Q: The target is a DUF2853 family protein from Hyphomicrobiales, and the binder is an 85-residue minibinder.

Target sequence: MDHLADVKKYTSSVDEKAVQGLAKTYALVMSKADTRYVAASDPEEVTRVVENFCKKKLGRKESDADLANVVKAQCEKMKADRTKSRITVYYLIAEHFKALSMFHPK

Starting design: SIIEKIIDFVKLLLGEVDYNKVDPEYLDILNEINELVKKIQKSKDKKKIKKLLKKLKKNLKKIKKSIPIFEKVAKKNKPILLKIF

Modelled complex:
């Protein structure tokens, strides 16, 4: 999958280093069909994104409700896609929080 | 070969992991395991392969008790596992 091309559908001035870093960090997740996409309509999936990405990876301290609303809002930007790439969802969340530089390769 | 059996064991393990449930801190260890397997498969240098297998064993030990599926896969593959550990 061309992650850069997919991200460019939903946002401008794309941080290519962050796309590269996300693709590397989540390579194993993207290798599996059952984990490469985010099912935004599934409350358990939203909770997993909040806990594992927003809180544990990004270090966010906002309430669970606020974080869930951010996750849902970013997925809504992608509503045209029936299958939402986890890389693109995570990129949009990190962009929202101005945290894309966390994923720049060393 | 025993190296191919070790690689097949690790690939089976990585395929059984539920990445929705793995703590992000262990994802880096799983990524390193996957990269070590790729390097072993591409290398023809026996000394390099031996060093890579030592690194592989070390990383497998880090996830042994932390990844729930590890014990299940290890039980099914006990003869190969005894050669790794």
């Amino acid at each position: 999958m061309d992650h850069l091309a997919d991200v460019k559908k939903y946002t401008s001035s794309v941080d290519e280093k962050a796309v590269q870093g996300l693709a590397k960090t989540y390579a194993l997740v993207m290798s599996k069909a059952d984990t490469r996409y985010v099912a935004a309509s599934d409350p358990e999936e939203v909770t997993r994104v909040v806990e594992n990405f927003c809180k544990k990876k990004l270090g966010r301290k906002e309430s669970d409700a606020d974080l869930a609303n951010v996750v849902k809002a970013q997925c809504e930007k992608m509503k045209a896609d029936r299958t939402k790439s986890r890389i693109t969802v995570y990129y949009l969340i990190a962009e929202h929080f101005k945290a894309l530089s966390m994923f720049h390769p060393k | 070969s025993i190296i191919e059996k070790i690689i097949d064991f690790v690939k089976l393990l990585l395929g059984e992991v539920d990445y929705n449930k793995v703590d992000p801190e262990y994802l880096d260890i799983l990524n390193e395991i996957n990269e070590l397997v790729k390097k072993i498969q591409k290398s023809k240098d026996k000394k390099k392969i031996k060093k890579l297998l030592k690194k592989l064993k070390k990383n497998l030990k880090k996830i042994k008790k932390s990844i729930p599926i590890f014990e299940k896969v290890a039980k099914k593959n006990k003869p190969i596992l005894l050669k790794i550990f």

How does this design sit on the target?

A: The structures are models, and every statement about binding is a prediction drawn from them, not a measurement. The binder mainly uses its second helix and the loop before it. In that loop, Tyr19 rests against target Leu28, Val29, Lys32 and Thr35. Binder Asn20 meets target Thr35 and Arg48 and hydrogen-bonds to target Asn52 and Arg86, while binder Asp23 forms a salt bridge with target Lys56.

Along the binder's helix, Pro24 sits against target Asn52 and Lys56, Leu27 against target Tyr26 and Val29, and Asn34 against target Leu28. Binder Asn31 hydrogen-bonds to the backbone of target Thr25.

Q: What does mutating binder Gly15 to Lys do?

A: It is expected to enhance affinity, so this design becomes the reference, the best so far and the base for further mutations. Both residues make a backbone hydrogen bond from the first helix to target Lys32, so the contacts don't explain the gain. Lysine may steady the helix better than flexible glycine.

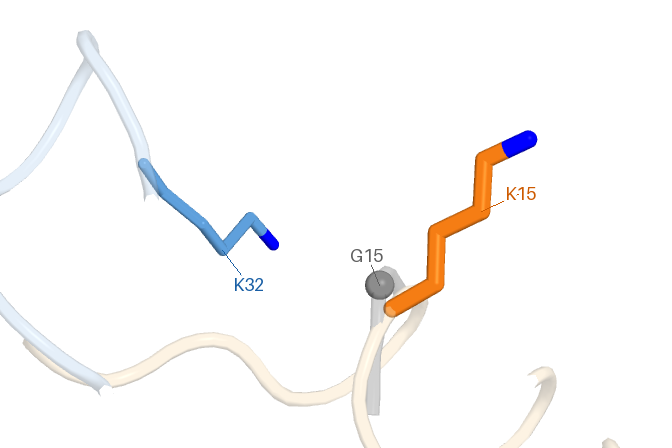
Gly15 to Lys beside target Lys32, with the old side chain gray, the new one orange and the target blue. The close-ups each come from a single predicted structure, whose polar contacts are dashed; only those that persist from model to model count as bonds in the text.

Q: What about binder Asn34 to Asp with Asn77 to His?

A: Affinity is expected to stay about the same, and neither is kept. Aspartate, similar in shape to asparagine, still leans on target Leu28. Position 77, in the binder's fourth helix, has no lasting target contact either way.

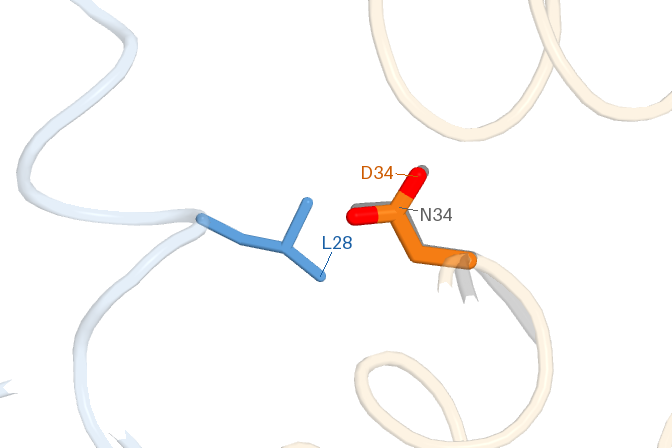
Binder Asn34 to Asp beside target Leu28.

Q: And Leu14 to Phe with Tyr19 to Glu?

A: The pair is expected to reduce affinity greatly, and the binder can no longer be placed reliably. Leu14 only grazes target Leu28, whereas Tyr19 covers target Leu28, Val29, Lys32 and Thr35. Putting a charged carboxylate on that partly hydrophobic patch is the likelier cause, though neither mutation is tested alone.

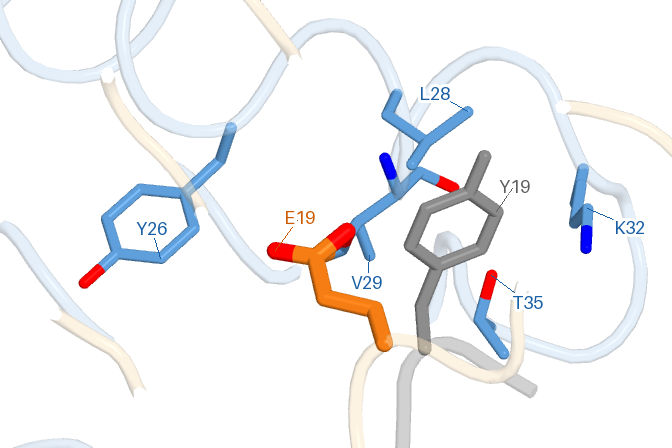
Tyr19 to Glu among target Tyr26, Leu28, Val29, Lys32 and Thr35.

Q: How does binder Asp28 to Leu fare?

A: A large reduction in affinity is expected, with no dependable bound arrangement. Asp28, in the second helix, only skims target Thr25 and Lys57, too little contact to explain such a loss. Its negative charge may complement that lysine at a distance, which leucine cannot do.

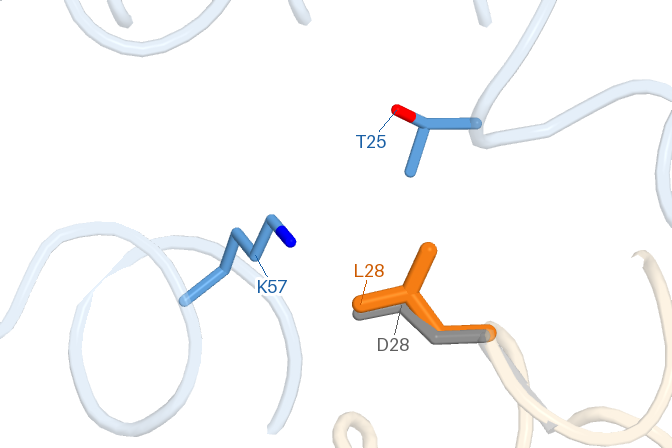
Binder Asp28 to Leu, overlaid on the earlier pose, near target Thr25 and Lys57.

Q: Suppose the binder takes Val22 to Gln, Asp28 to Trp, Leu30 to Arg and Asn34 to Ile.

A: That is expected to reduce affinity sharply, leaving the binder's placement uncertain. In the reference, Val22 has no steady contact, Leu30 brushes target Leu28, and Asn34 rests on it. Losing Asp28 again could contribute, as could bringing charged arginine near a hydrophobic side chain, but the effects can't be separated.

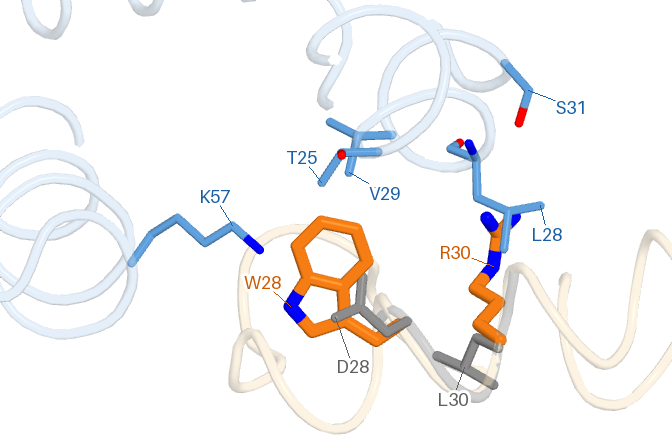
Binder Asp28 to Trp and Leu30 to Arg, overlaid on the earlier pose, with target Thr25, Leu28, Val29, Ser31 and Lys57.

Q: What happens with just Leu30 to Ile?

A: It is expected to reduce affinity, so leucine stays. Both side chains lightly touch target Leu28, leaving the loss unexplained by contacts. Isoleucine branches closer to the backbone and may fit this version of the second helix less comfortably.

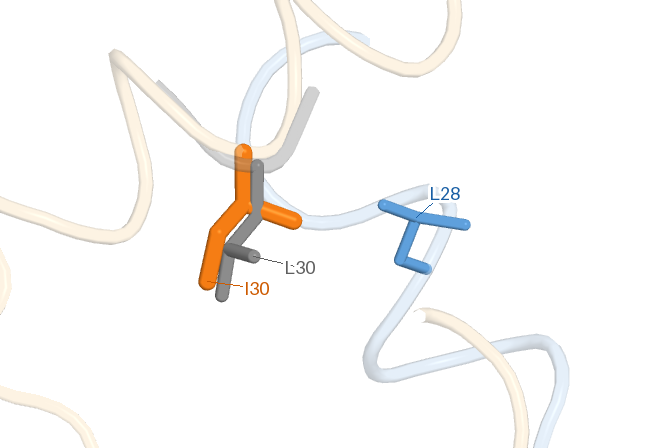
Leu30 to Ile beside target Leu28.

Q: What of Leu14 to Lys, Glu16 to Gln, Val17 to Ile and Leu27 to Ala?

A: Affinity is expected to fall steeply, and no trustworthy complex emerges. Binder Leu14 and Glu16 have only marginal contacts, and Val17 makes a backbone hydrogen bond to target Lys32. Leu27 lies against target Tyr26 and Val29, so shrinking it to alanine plausibly removes important hydrophobic packing, although the other mutations may share the blame.

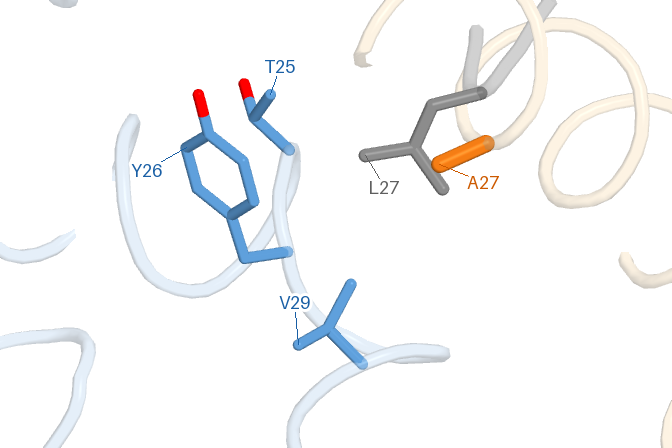
Leu27 to Ala, overlaid on the earlier pose, with target Thr25, Tyr26 and Val29.

Q: How does Lys15 to Leu compare?

A: Reduced affinity is expected, and lysine remains. The backbone hydrogen bond to target Lys32 survives. Leucine also favors helices, so helix stability alone seems insufficient to explain lysine's advantage; a charged side chain may suit this spot better.

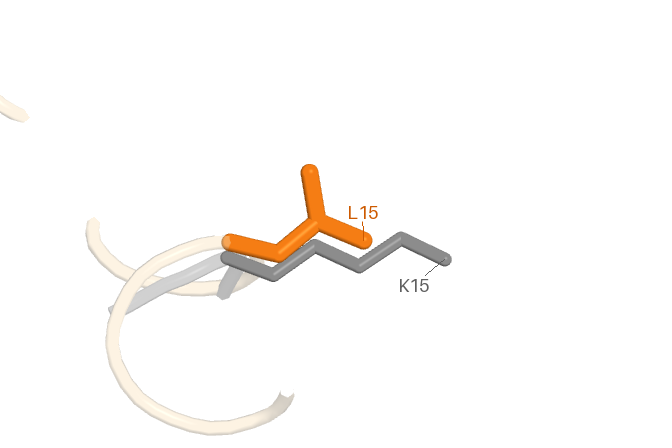
Lys15 to Leu, with no target residue close enough to draw.

Q: And binder Tyr26 to Gln together with Asn34 to Asp?

A: This design is expected to enhance affinity greatly and becomes the reference. Binder position 26 has no steady target contact before or after, and Asp34 still rests on target Leu28. The changes appear elsewhere: binder Asn20 gains a hydrogen bond to target Arg48, Pro24 gains packing against target Lys57, and Asp23 loses its salt bridge to target Lys56.

The earlier pair containing Asp34 makes little difference, which points to Gln26 or the combination, perhaps through a small shift in how the binder sits.

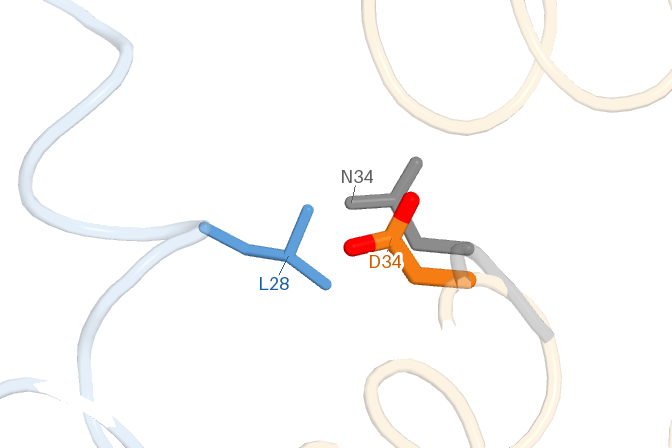
Binder Asn34 to Asp next to target Leu28.

Q: From there, what do binder Leu14 to Phe, Val17 to Ile, Leu27 to Ala and Asp34 to Glu do?

A: They are expected to reduce affinity severely, with the binding geometry unresolved. Alanine again replaces the leucine that meets target Tyr26 and Val29, while glutamate lengthens the side chain beside target Leu28. Losing Leu27 is a reasonable suspect, but Val17 to Ile accompanies it both times.

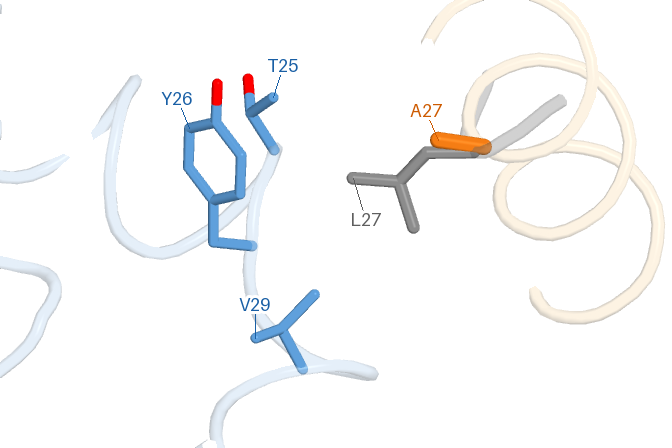
Leu27 to Ala, superimposed on the earlier pose, near target Thr25, Tyr26 and Val29.

Q: What does Ala74 to Ile do?

A: No real change in affinity is expected, and the reference stands. Neither residue engages the target from the fourth helix, so the added hydrophobic bulk has no evident partner there.

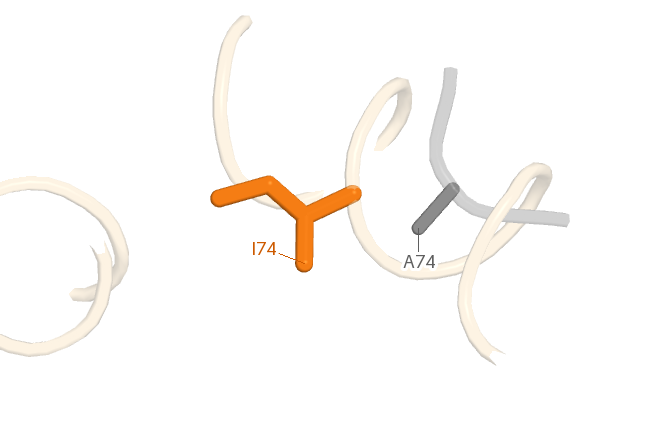
Ala74 to Ile, with the old binder laid onto the new pose and no target residue close enough to draw.

Q: And Glu16 to Lys?

A: Expected affinity holds roughly level, so it is not adopted. Either residue barely reaches target Lys32, which may be why reversing the charge matters little.

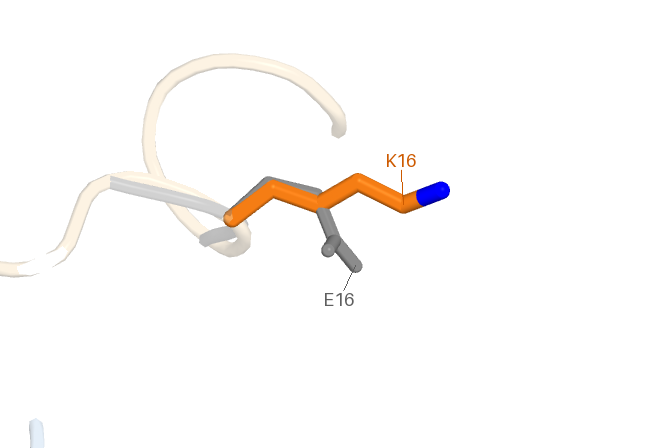
Glu16 to Lys, with no target residue near enough to show.

Q: How does Leu30 to Ile behave in this reference?

A: Here it is expected to leave affinity about unchanged, and leucine is retained. The faint contact with target Leu28 persists. Its earlier predicted cost therefore seems to depend on the surrounding binder sequence.

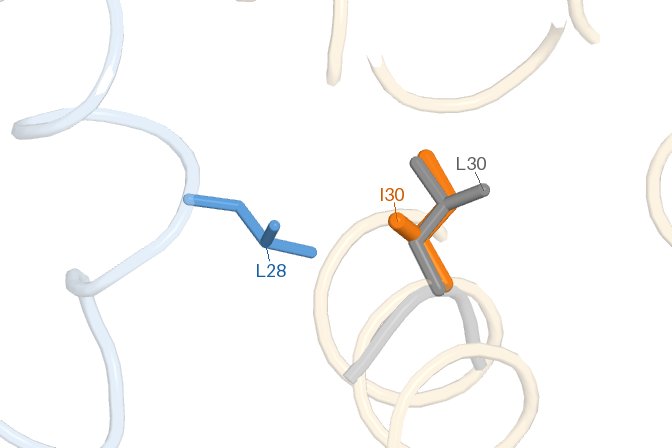
Leu30 to Ile next to target Leu28.

Q: What about Val22 to Ser with Asp23 to Val?

A: These loop mutations are expected to reduce affinity. Both positions still graze target Asn52, and position 23 also grazes target Lys56. However, binder Asn20 loses its hydrogen bond to target Arg48 and settles against target Thr35. The pair may alter the loop shape that aims Asn20.

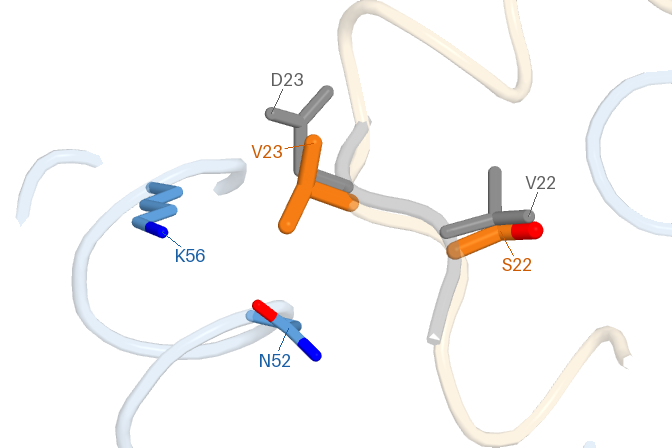
Asp23 to Val and Val22 to Ser near target Asn52 and Lys56.

Q: And Asp23 to Asn alone?

A: Affinity is expected to be much the same, so aspartate stays. Asparagine keeps the light contacts with target Asn52 and Lys56, suggesting that this reference doesn't need a negative charge here.

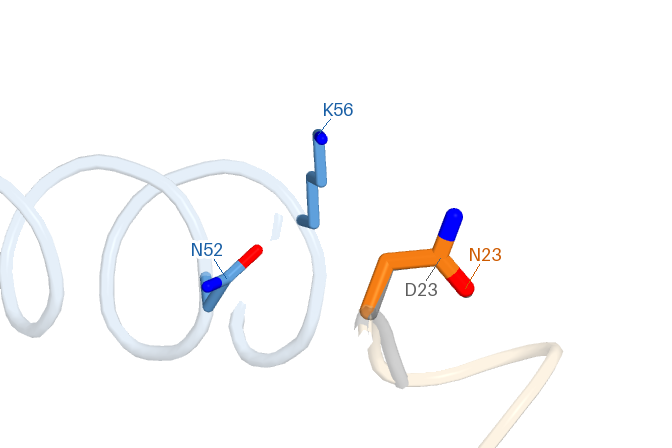
Asp23 to Asn near target Asn52 and Lys56.

Q: What follows from Lys15 to Gln with Asn20 to Trp?

A: The expectation is reduced affinity. Gln15 preserves the backbone hydrogen bond to target Lys32. Trp20 spreads over target Asp34, Thr35 and Arg48 but loses the hydrogen bond to that arginine. Broader packing may not repay a lost polar interaction, though removing Lys15 could also matter.

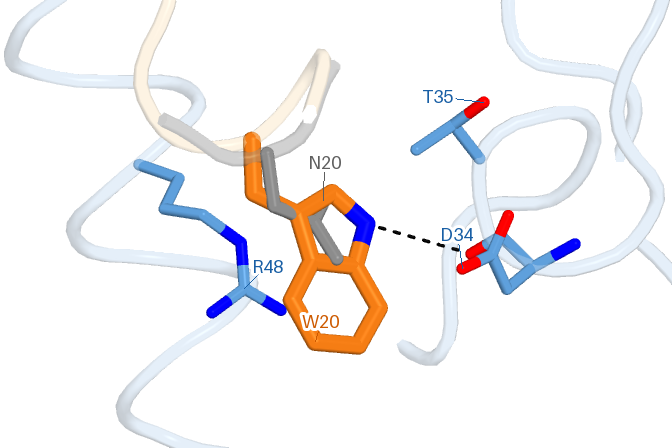
Asn20 to Trp with target Asp34, Thr35 and Arg48.

Q: How about binder Tyr19 to Ser, Pro24 to His, Asp34 to Asn and Glu35 to Asp?

A: Together they are expected to reduce affinity greatly, and the model finds no convincing fit. Serine cannot cover the patch beneath Tyr19, and histidine replaces a compact, rigid proline seated against target Asn52, Lys56 and Lys57. Those seem likelier causes than the subtler swaps beside target Leu28 and Lys24, but none is isolated.

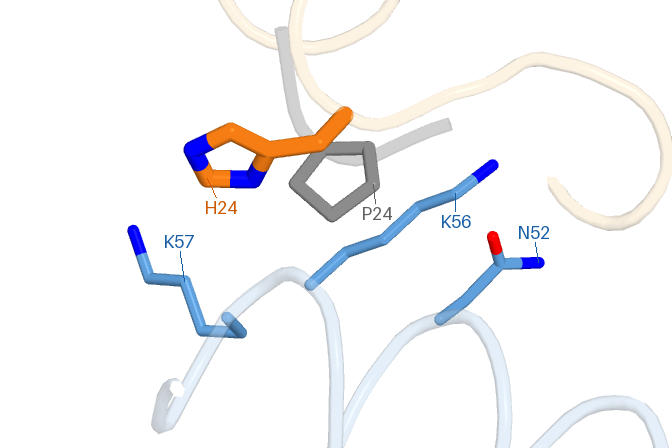
Pro24 to His, overlaid on the earlier pose, with target Asn52, Lys56 and Lys57.

Q: And Glu16 to Lys, Lys39 to Glu, Glu71 to Arg and Asn77 to Ile?

A: This set is expected to enhance affinity, and all four enter the reference. Lys16 still only brushes target Lys32, and binder positions 39, 71 and 77 have no steady target contact, so these contacts offer no explanation. Lys16 alone changes little, suggesting an indirect effect involving the others, perhaps on charge distribution or helix packing.

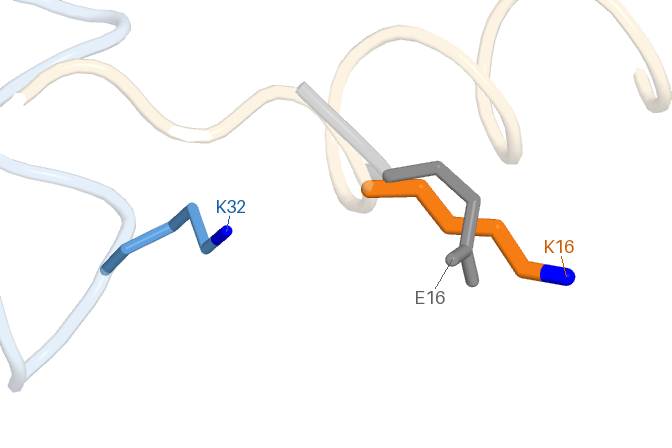
Glu16 to Lys beside target Lys32.

Q: Which design is best overall?

A: That one, which is expected to enhance affinity greatly over the start and has a confidently modeled interface. The binder carries Gly15 to Lys, Glu16 to Lys, Tyr26 to Gln, Asn34 to Asp, Lys39 to Glu, Glu71 to Arg and Asn77 to Ile.

Final design: SIIEKIIDFVKLLLKKVDYNKVDPEQLDILNEIDELVKEIQKSKDKKKIKKLLKKLKKNLKKIKKSIPIFRKVAKKIKPILLKIF

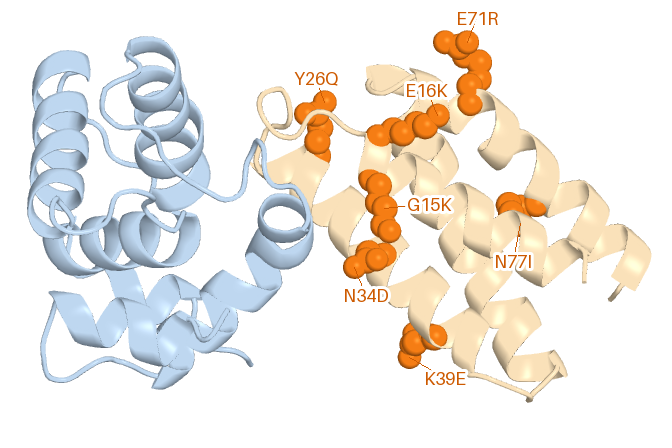
The final complex, with the target pale blue, the binder pale orange and side chains that differ from the start as orange spheres.

Q: What does this target want from a binder?

A: The predictions favor aromatic Tyr19 and hydrophobic Leu27 covering the patch around target Tyr26, Leu28 and Val29, with compact Pro24 against target Asn52, Lys56 and Lys57. The evidence for these comes from contacts and combined mutations.

Around them, the models favor polar partners: Asn20 for target Arg48, Asn31 for the backbone of target Thr25, and backbone hydrogen bonds from positions 15 and 17 to target Lys32. In the final model, binder Glu35 also forms a salt bridge with target Lys24, while binder Asp18 lies near the like-charged target Asp34, an untested possible weakness. Within the binder, Lys15 and the pairing of Gln26 with Asp34 are preferred.

The predictions argue against shrinking Tyr19 or Leu27, enlarging Asn20 or Pro24, and replacing binder Asp28 with a hydrophobic residue, however slight its contacts look.